# Tuning a nanobody against a DUF5666 protein

The starting design was a 118-residue nanobody (VHH) with no reliably predicted position on its target, a DUF5666 domain-containing protein from Burkholderiales. All structures and binding outcomes here were estimated by computation, and none was measured.

Target sequence: MKHPGPALILAISALVSSVAQAHDIEGVVDRIDSNARSFVIKSQTIYVDANTKYDDGMTRFEDIKVGDRLEVDVHEKSGRKVAHEIDRDD

Starting nanobody: QVQLVESGGGLVQAGGSLRLSCAASRSIFGYPAMGWYRQAPGKQRELVADILRSGDTDYADSVKGRFTIARDNAKNTAYLQMNSLKPEDTAVYYCNAFSPLLEDPDLWGQGTQVTVSS

Predicted starting complex, target first:
Amino acid sequence: MKHPGPALILAISALVSSVAQAHDIEGVVDRIDSNARSFVIKSQTIYVDANTKYDDGMTRFEDIKVGDRLEVDVHEKSGRKVAHEIDRDD
Amino acid sequence: QVQLVESGGGLVQAGGSLRLSCAASRSIFGYPAMGWYRQAPGKQRELVADILRSGDTDYADSVKGRFTIARDNAKNTAYLQMNSLKPEDTAVYYCNAFSPLLEDPDLWGQGTQVTVSS
């Protein structure tokens, strides 16, 4: 069955089945792109958005520096990684 | 409302080339990445090529070395140069402008058909 159930084909089924899997990415920040509001760990680009949570002394994207070791909970959107929560891994 | 308009699709013989264009109707500054997806009949839509506003690119393994994505930020336009086309590249190609905000939808074009005959 390719389609969700009889309810209007709305986000509920998509939220359950099409929401990207949450997972952790750990590593050292290799690059930062301030215009894209993204950073790279282990060759993986991770974006932030207005809902991203910052912990361990960080409060905003601009607190992230190349060389920081981070632990990042990500979800996928359209095949791209978006940070849910960013912690220092020290 | 920003619209994405694809062009450049069509019918081409295997080994041929096509260049797809995707023009945004106005600034896409709030969208840090543009990309091309494709969907063949009976298959899931897949990300083919991605380009950040910075110019950084990424490609699906199946197209590396054959496809090149580029963008012109002044024109709000992305391009996909498709060389050495194979019948397996036959699909509808969709342009995308990515929003990382979970509650904001990405922008999608209407799609353009690419058909590669053997």

Residues are numbered sequentially along each chain, not by an antibody scheme. Each mutant was made from the best design so far, called the current lead, and compared with it. All mutations lay in the nanobody's binding loops, CDR1, CDR2 and CDR3.

## 1. Asn96Trp

Asn96Trp, in CDR3, was predicted to bind worse than the starting design. A small polar amide became a bulky aromatic side chain, but neither version had a dependable pose, so no particular contact could be blamed.

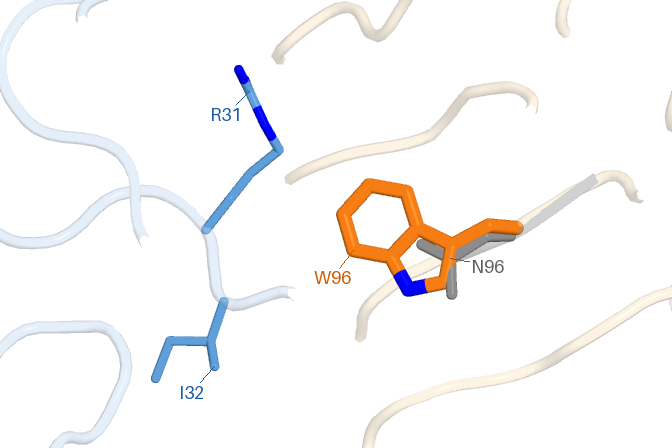
Asn96Trp, with the old binder overlaid on the new pose, the old side chain in gray, the new one in orange, and target Arg31 and Ile32 in blue. Here and below, any dashes link polar atoms that lie close in one sampled model; the text goes by what most predictions agree on, which may be fewer bonds.

## 2. Gly35Ser and Leu52Phe

With Gly35Ser in CDR1 and Leu52Phe in CDR2, the modelled interface deteriorated. Both mutations added volume, one as a small polar group and the other as an aromatic ring. The nanobody's placement remained uncertain, and their effects could not be separated.

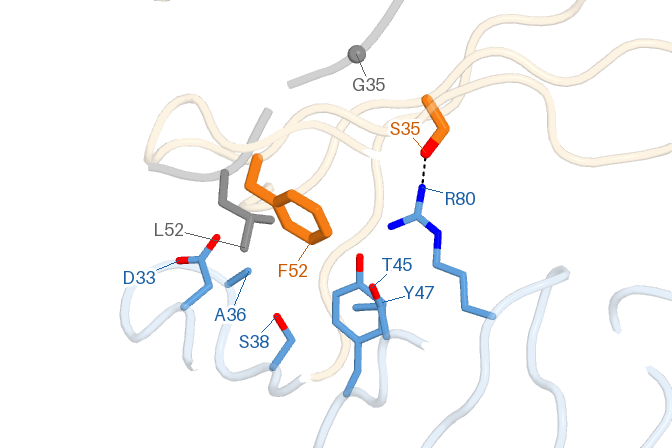
Gly35Ser and Leu52Phe, with target residues including Asp33, Ala36, Tyr47 and Arg80.

## 3. Asp104Arg

Asp104Arg was expected to hurt binding. It turned a negative charge in CDR3 into a positive one, but without a trustworthy pose before or after, contacts offered no explanation.

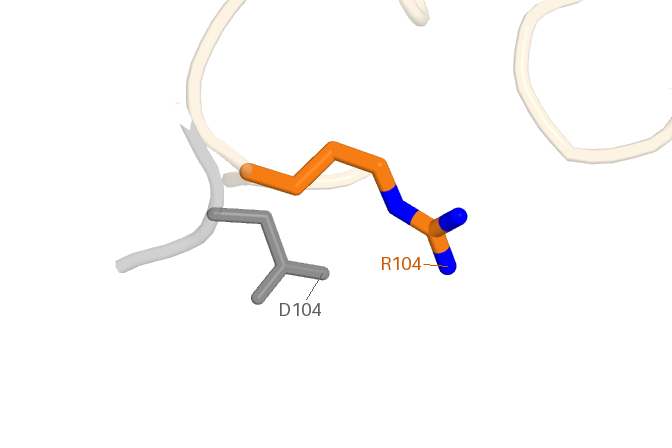
Asp104Arg, with the old binder overlaid on the new pose and no target residue near enough to draw.

## 4. Pro100Phe

The modelled interaction got weaker with Pro100Phe in CDR3. Proline restricts the backbone, so replacing it may have altered the loop's shape, although the binding geometry was too uncertain to confirm this.

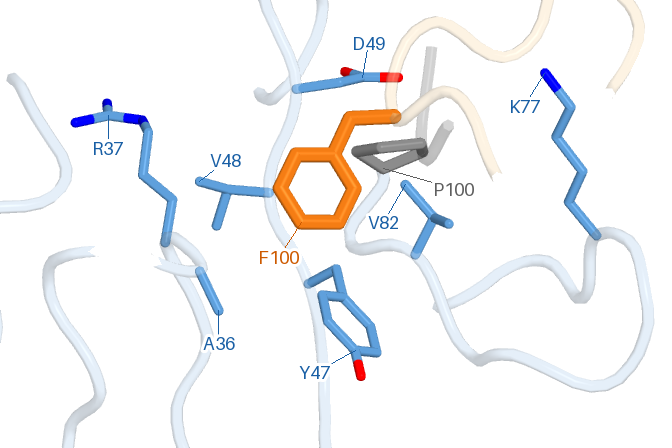
Pro100Phe, with target residues including Arg37, Tyr47 and Asp49.

## 5. Leu101Gly

Leu101Gly was predicted to be harmless, though no real help. Removing this hydrophobic CDR3 side chain left the nanobody still without a settled pose, and the mutation was not kept.

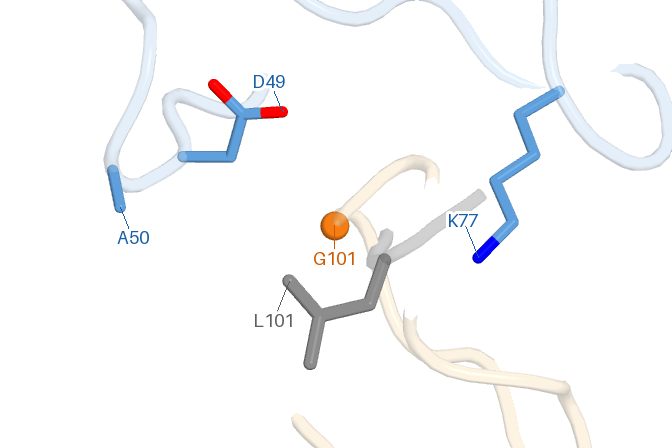
Leu101Gly, with target Asp49, Ala50 and Lys77.

## 6. Phe98Leu

The CDR3 mutant Phe98Leu was predicted to bind worse. It exchanged a flat ring for a smaller, branched side chain, with no reliable contacts to account for the result. The starting design remained the current lead.

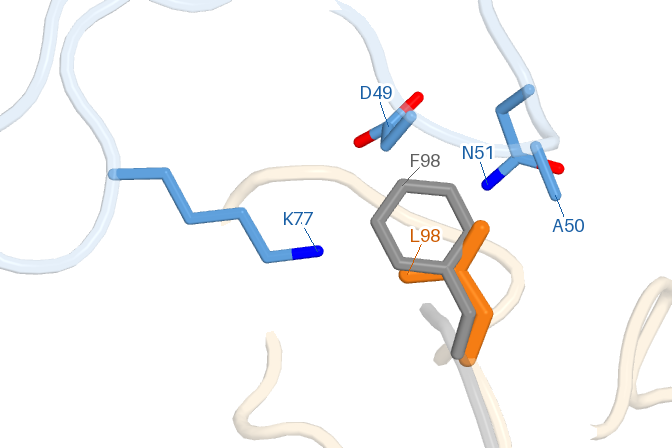
Phe98Leu, with the old binder overlaid on the new pose beside target Asp49, Ala50, Asn51 and Lys77.

## 7. Ala33Val and Leu102Val

When Ala33Val in CDR1 was combined with Leu102Val in CDR3, the modelled interface improved, and this mutant became the current lead. The nanobody now had a well-defined pose, in which its Val33 rested against target Tyr47 while its Val102 made no consistent contact.

Valine's extra methyl groups plausibly gave the tyrosine ring a better surface to lie on. However, Val102 could have acted through loop shape, so the gain belonged to the pair.

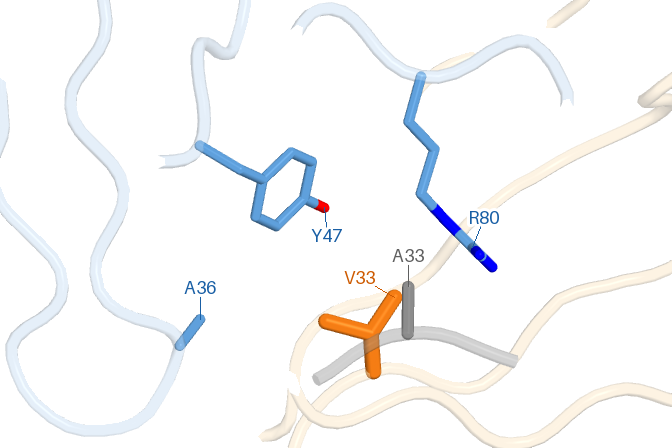
Ala33Val, with target Ala36, Tyr47 and Arg80.

## 8. Phe98Gln

Phe98Gln was predicted to be very harmful. In the current lead, this CDR3 phenylalanine lay against target Tyr47 and Arg80; with glutamine, the nanobody could no longer be placed reliably. Aromatic rings pack well with both tyrosine and the flat end of arginine, and a flexible polar amide was probably a poor substitute.

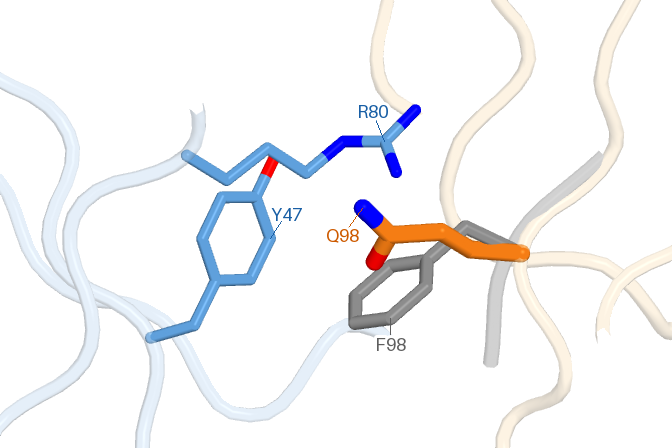
Phe98Gln, overlaid on the earlier design's pose beside target Tyr47 and Arg80.

## 9. Asp56Phe

Asp56Phe, in CDR2, made the modelled interaction stronger and was carried forward. The aspartate had formed a salt bridge with target Arg31, whereas phenylalanine packed against both that arginine and target Val40.

An exposed salt bridge often contributes little, because water already stabilizes its charges. Covering the valine and the arginine's long side chain was apparently worth more here.

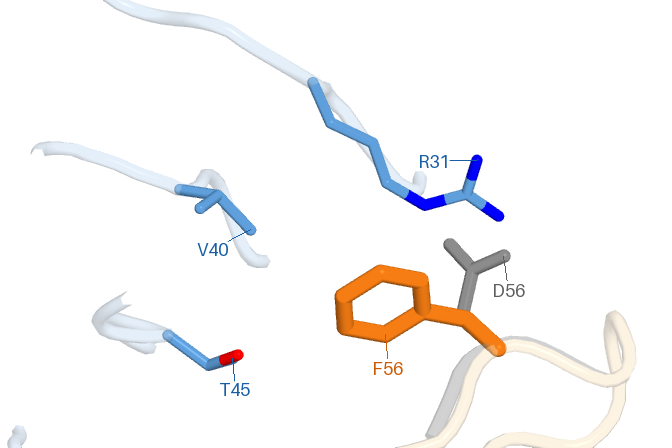
Asp56Phe, with the old binder overlaid on the new pose beside target Arg31, Val40 and Thr45.

## 10. Asp58Leu

Asp58Leu, also in CDR2, was expected to hurt binding greatly. Aspartate had made a hydrogen bond to target Thr45, which leucine only grazed. The mutation seemed to give up a polar contact without gaining useful packing in return, so Asp58 stayed.

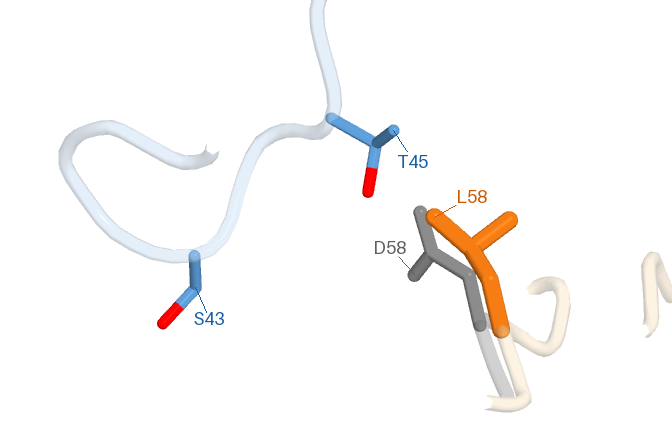
Asp58Leu, with target Ser43 and Thr45.

## 11. Ser54Pro

With Ser54Pro, the modelled interface deteriorated sharply. The CDR2 serine had been hydrogen-bonded to target Asp33, and the mutant had no dependable pose. Proline has neither a hydroxyl nor a backbone NH to donate to a carboxylate, and its rigidity may also have distorted the loop.

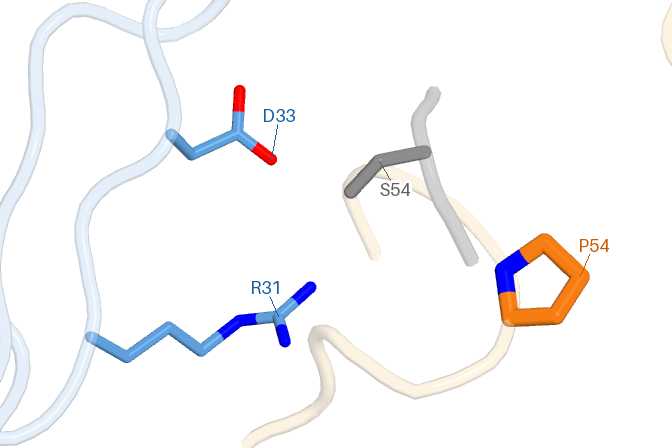
Ser54Pro, overlaid on the earlier design's pose beside target Arg31 and Asp33.

## 12. Leu52Asn

The CDR2 mutant Leu52Asn was predicted to bind far worse. Leucine had packed against target Asp33 and Ala36; asparagine kept the alanine contact and formed a hydrogen bond to the aspartate.

Contacts shifted elsewhere too. Nanobody Phe56 traded target Val40 for Asp33, and nanobody Phe98 picked up target Lys77 and Ser78. The nanobody's Pro32 and Leu101 lost touch with target Asn35 and Arg37, respectively. The new hydrogen bond apparently could not make up for this rearranged packing.

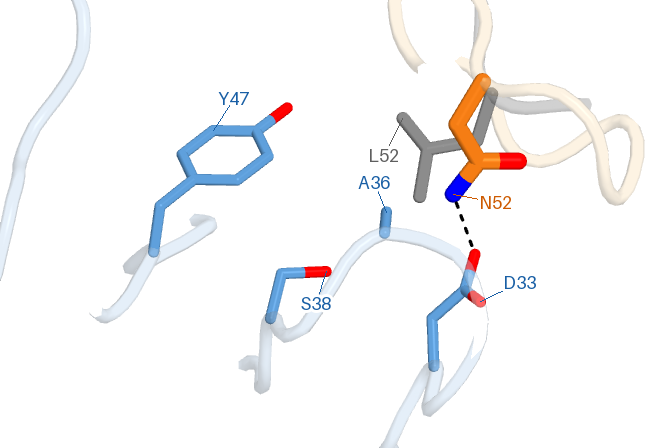
Leu52Asn, with target Asp33, Ala36, Ser38 and Tyr47.

## 13. Leu52His

Leu52His was predicted to be helpful and joined the current lead. Like leucine, histidine touched target Ala36, but it also hydrogen-bonded to target Asp33 and Tyr47 and packed against that tyrosine. Next door, nanobody Arg53 gained a hydrogen bond to target Asn35.

Histidine probably suited this partly polar patch by combining a ring with hydrogen-bonding atoms. Asparagine lacked the ring, while phenylalanine, tried only in an early double mutant, lacked the polar atoms.

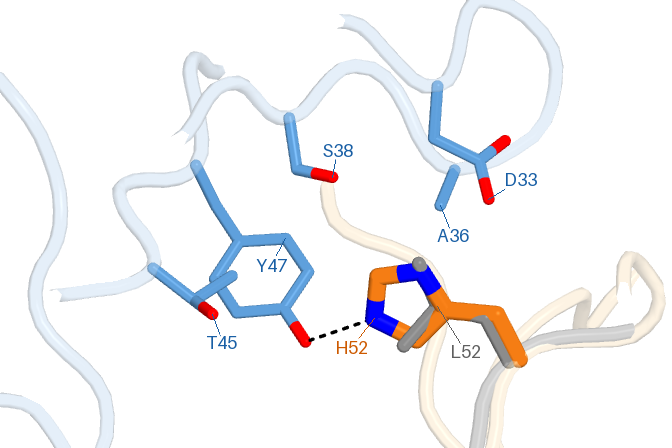
Leu52His, with target Asp33, Ala36, Ser38, Thr45 and Tyr47.

## 14. Val33Ala and Phe56Leu

Together, Val33Ala and Phe56Leu made the modelled interaction much weaker. Nanobody Val33 had contacted target Tyr47, and nanobody Phe56 had covered target Arg31, Val40 and Thr45. With both side chains trimmed, the pose became uncertain. Lost packing was a likely cause, but each mutation's share was unknown.

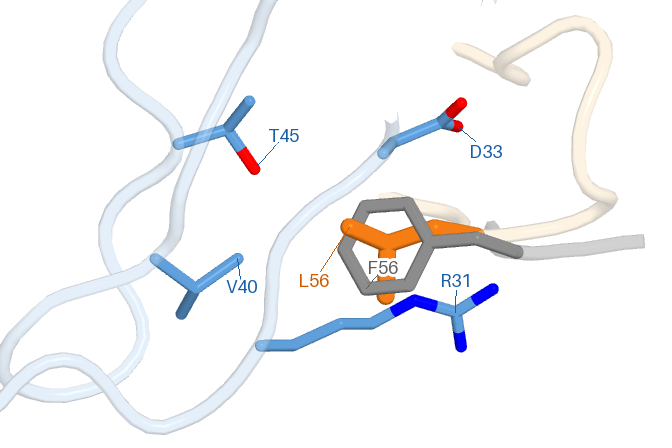
Phe56Leu, with target Arg31, Asp33, Val40 and Thr45.

## 15. Phe56Asp

Phe56Asp, a return to the starting residue, was expected to hurt badly. Aspartate still touched target Arg31 and restored the salt bridge to it, but gave up the packing with target Val40 and Thr45. It also placed a negative charge near target Asp33. Repulsion and reduced packing probably outweighed the ion pair, in agreement with mutant 9.

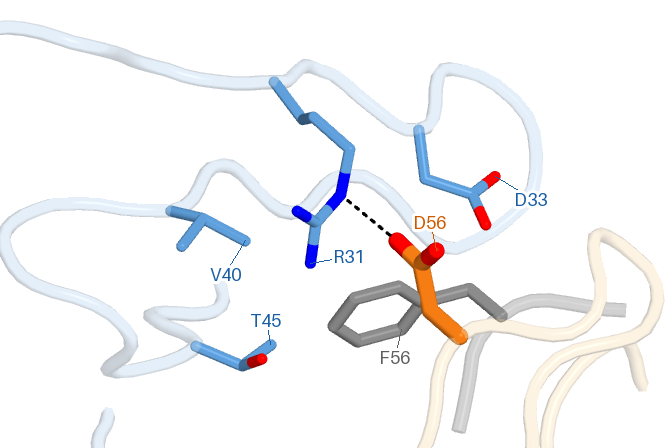
Phe56Asp, with target Arg31, Asp33, Val40 and Thr45.

## 16. Pro32Leu and Leu101Tyr

Pairing Pro32Leu in CDR1 with Leu101Tyr in CDR3 was predicted to be very harmful. The proline had sat against target Asn35 and Ala36, and the leucine against target Arg37. The mutant had no well-defined pose. Larger side chains may have crowded this stretch of the target, though either mutation alone could have been responsible.

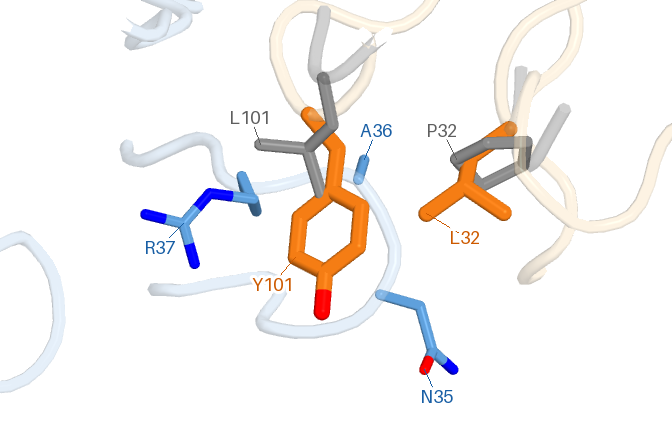
Pro32Leu and Leu101Tyr, with target Asn35, Ala36 and Arg37.

## 17. Phe98Leu

Phe98Leu, this time made in a lead with a defined pose, was predicted to bind far worse. It removed the ring that lay against target Tyr47 and Arg80, and the nanobody's placement became unreliable. Since both leucine and glutamine fell short, this position appeared to need aromatic size and shape, beyond simple hydrophobicity.

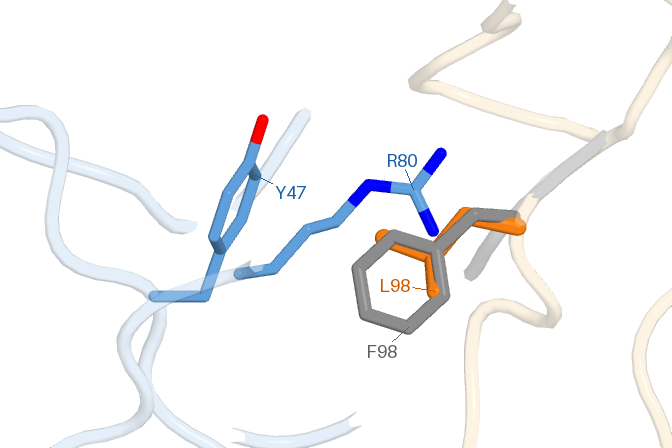
Phe98Leu, overlaid on the earlier design's pose beside target Tyr47 and Arg80.

## 18. Pro32Gly

Pro32Gly caused the modelled interface to deteriorate severely. Where proline had packed against target Asn35 and Ala36, glycine only brushed Asn35. Nanobody Pro100 gained contact with target Asp49, but nanobody Phe56 lost target Val40. Glycine likely cost CDR1 both contact surface and stiffness, and the current lead was retained.

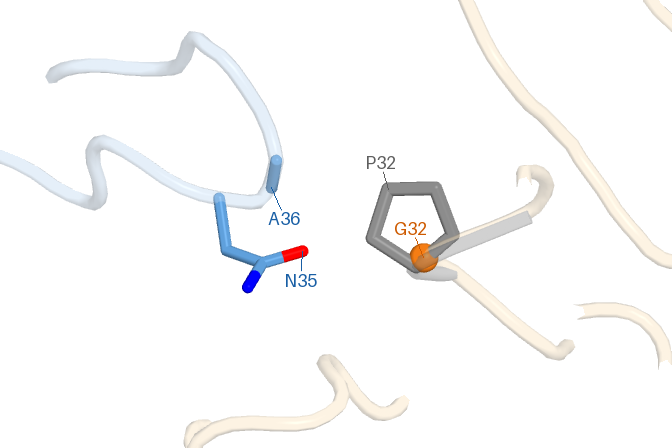
Pro32Gly, with target Asn35 and Ala36.

## The final design and what the target favors

The best design was mutant 13, carrying Ala33Val, Leu52His, Asp56Phe and Leu102Val. It was predicted to bind far better than the starting nanobody, with a confidently modelled interface.

Final nanobody: QVQLVESGGGLVQAGGSLRLSCAASRSIFGYPVMGWYRQAPGKQRELVADIHRSGFTDYADSVKGRFTIARDNAKNTAYLQMNSLKPEDTAVYYCNAFSPLVEDPDLWGQGTQVTVSS

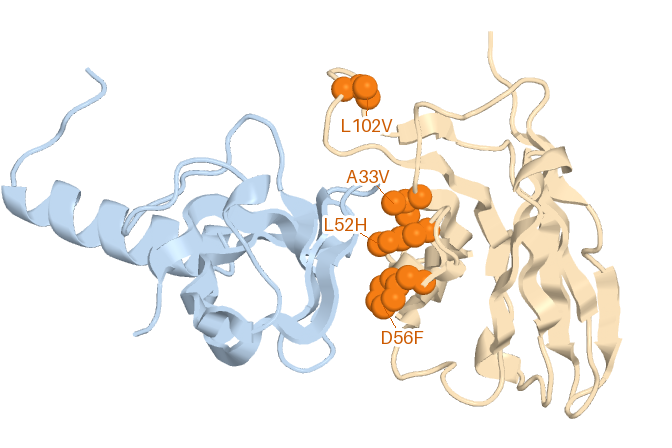
The final complex, with the target in pale blue, the nanobody in pale orange and the mutated side chains as orange spheres.

The predictions favored close packing around target Tyr47, supplied by the nanobody's aromatic Phe98, polar His52 ring and compact hydrophobic Val33, although the valine was never tested alone. Target Arg80 also met Phe98, and formed salt bridges with nanobody Asp50 and Asp106 and hydrogen bonds with nanobody Asn96 and Tyr37. The framework residues Tyr37 and Leu47 lay against target Ser78 and Gly79, respectively. Apart from Phe98, the residues around that arginine were not varied once the pose was defined.

In CDR2, the predictions favored phenylalanine at position 56, over target Arg31, Val40 and Thr45, flanked by hydrogen-bonding residues. Nanobody His52 and Ser54 engaged target Asp33, nanobody Arg53 engaged target Asn35, and nanobody Asp58 engaged target Thr45. In CDR1, a rigid proline was preferred at position 32, against target Asn35 and Ala36. Nanobody Leu101 covered target Arg37, though its own contribution was unresolved.

The predictions argued against removing the nanobody's rings at positions 32, 56 and 98, and especially against aspartate at 56, near the target's own Asp33. They also disfavored asparagine at 52, proline at 54 and leucine at 58. On this surface, a new hydrogen bond or salt bridge was not expected to help when it came at the cost of the surrounding packing.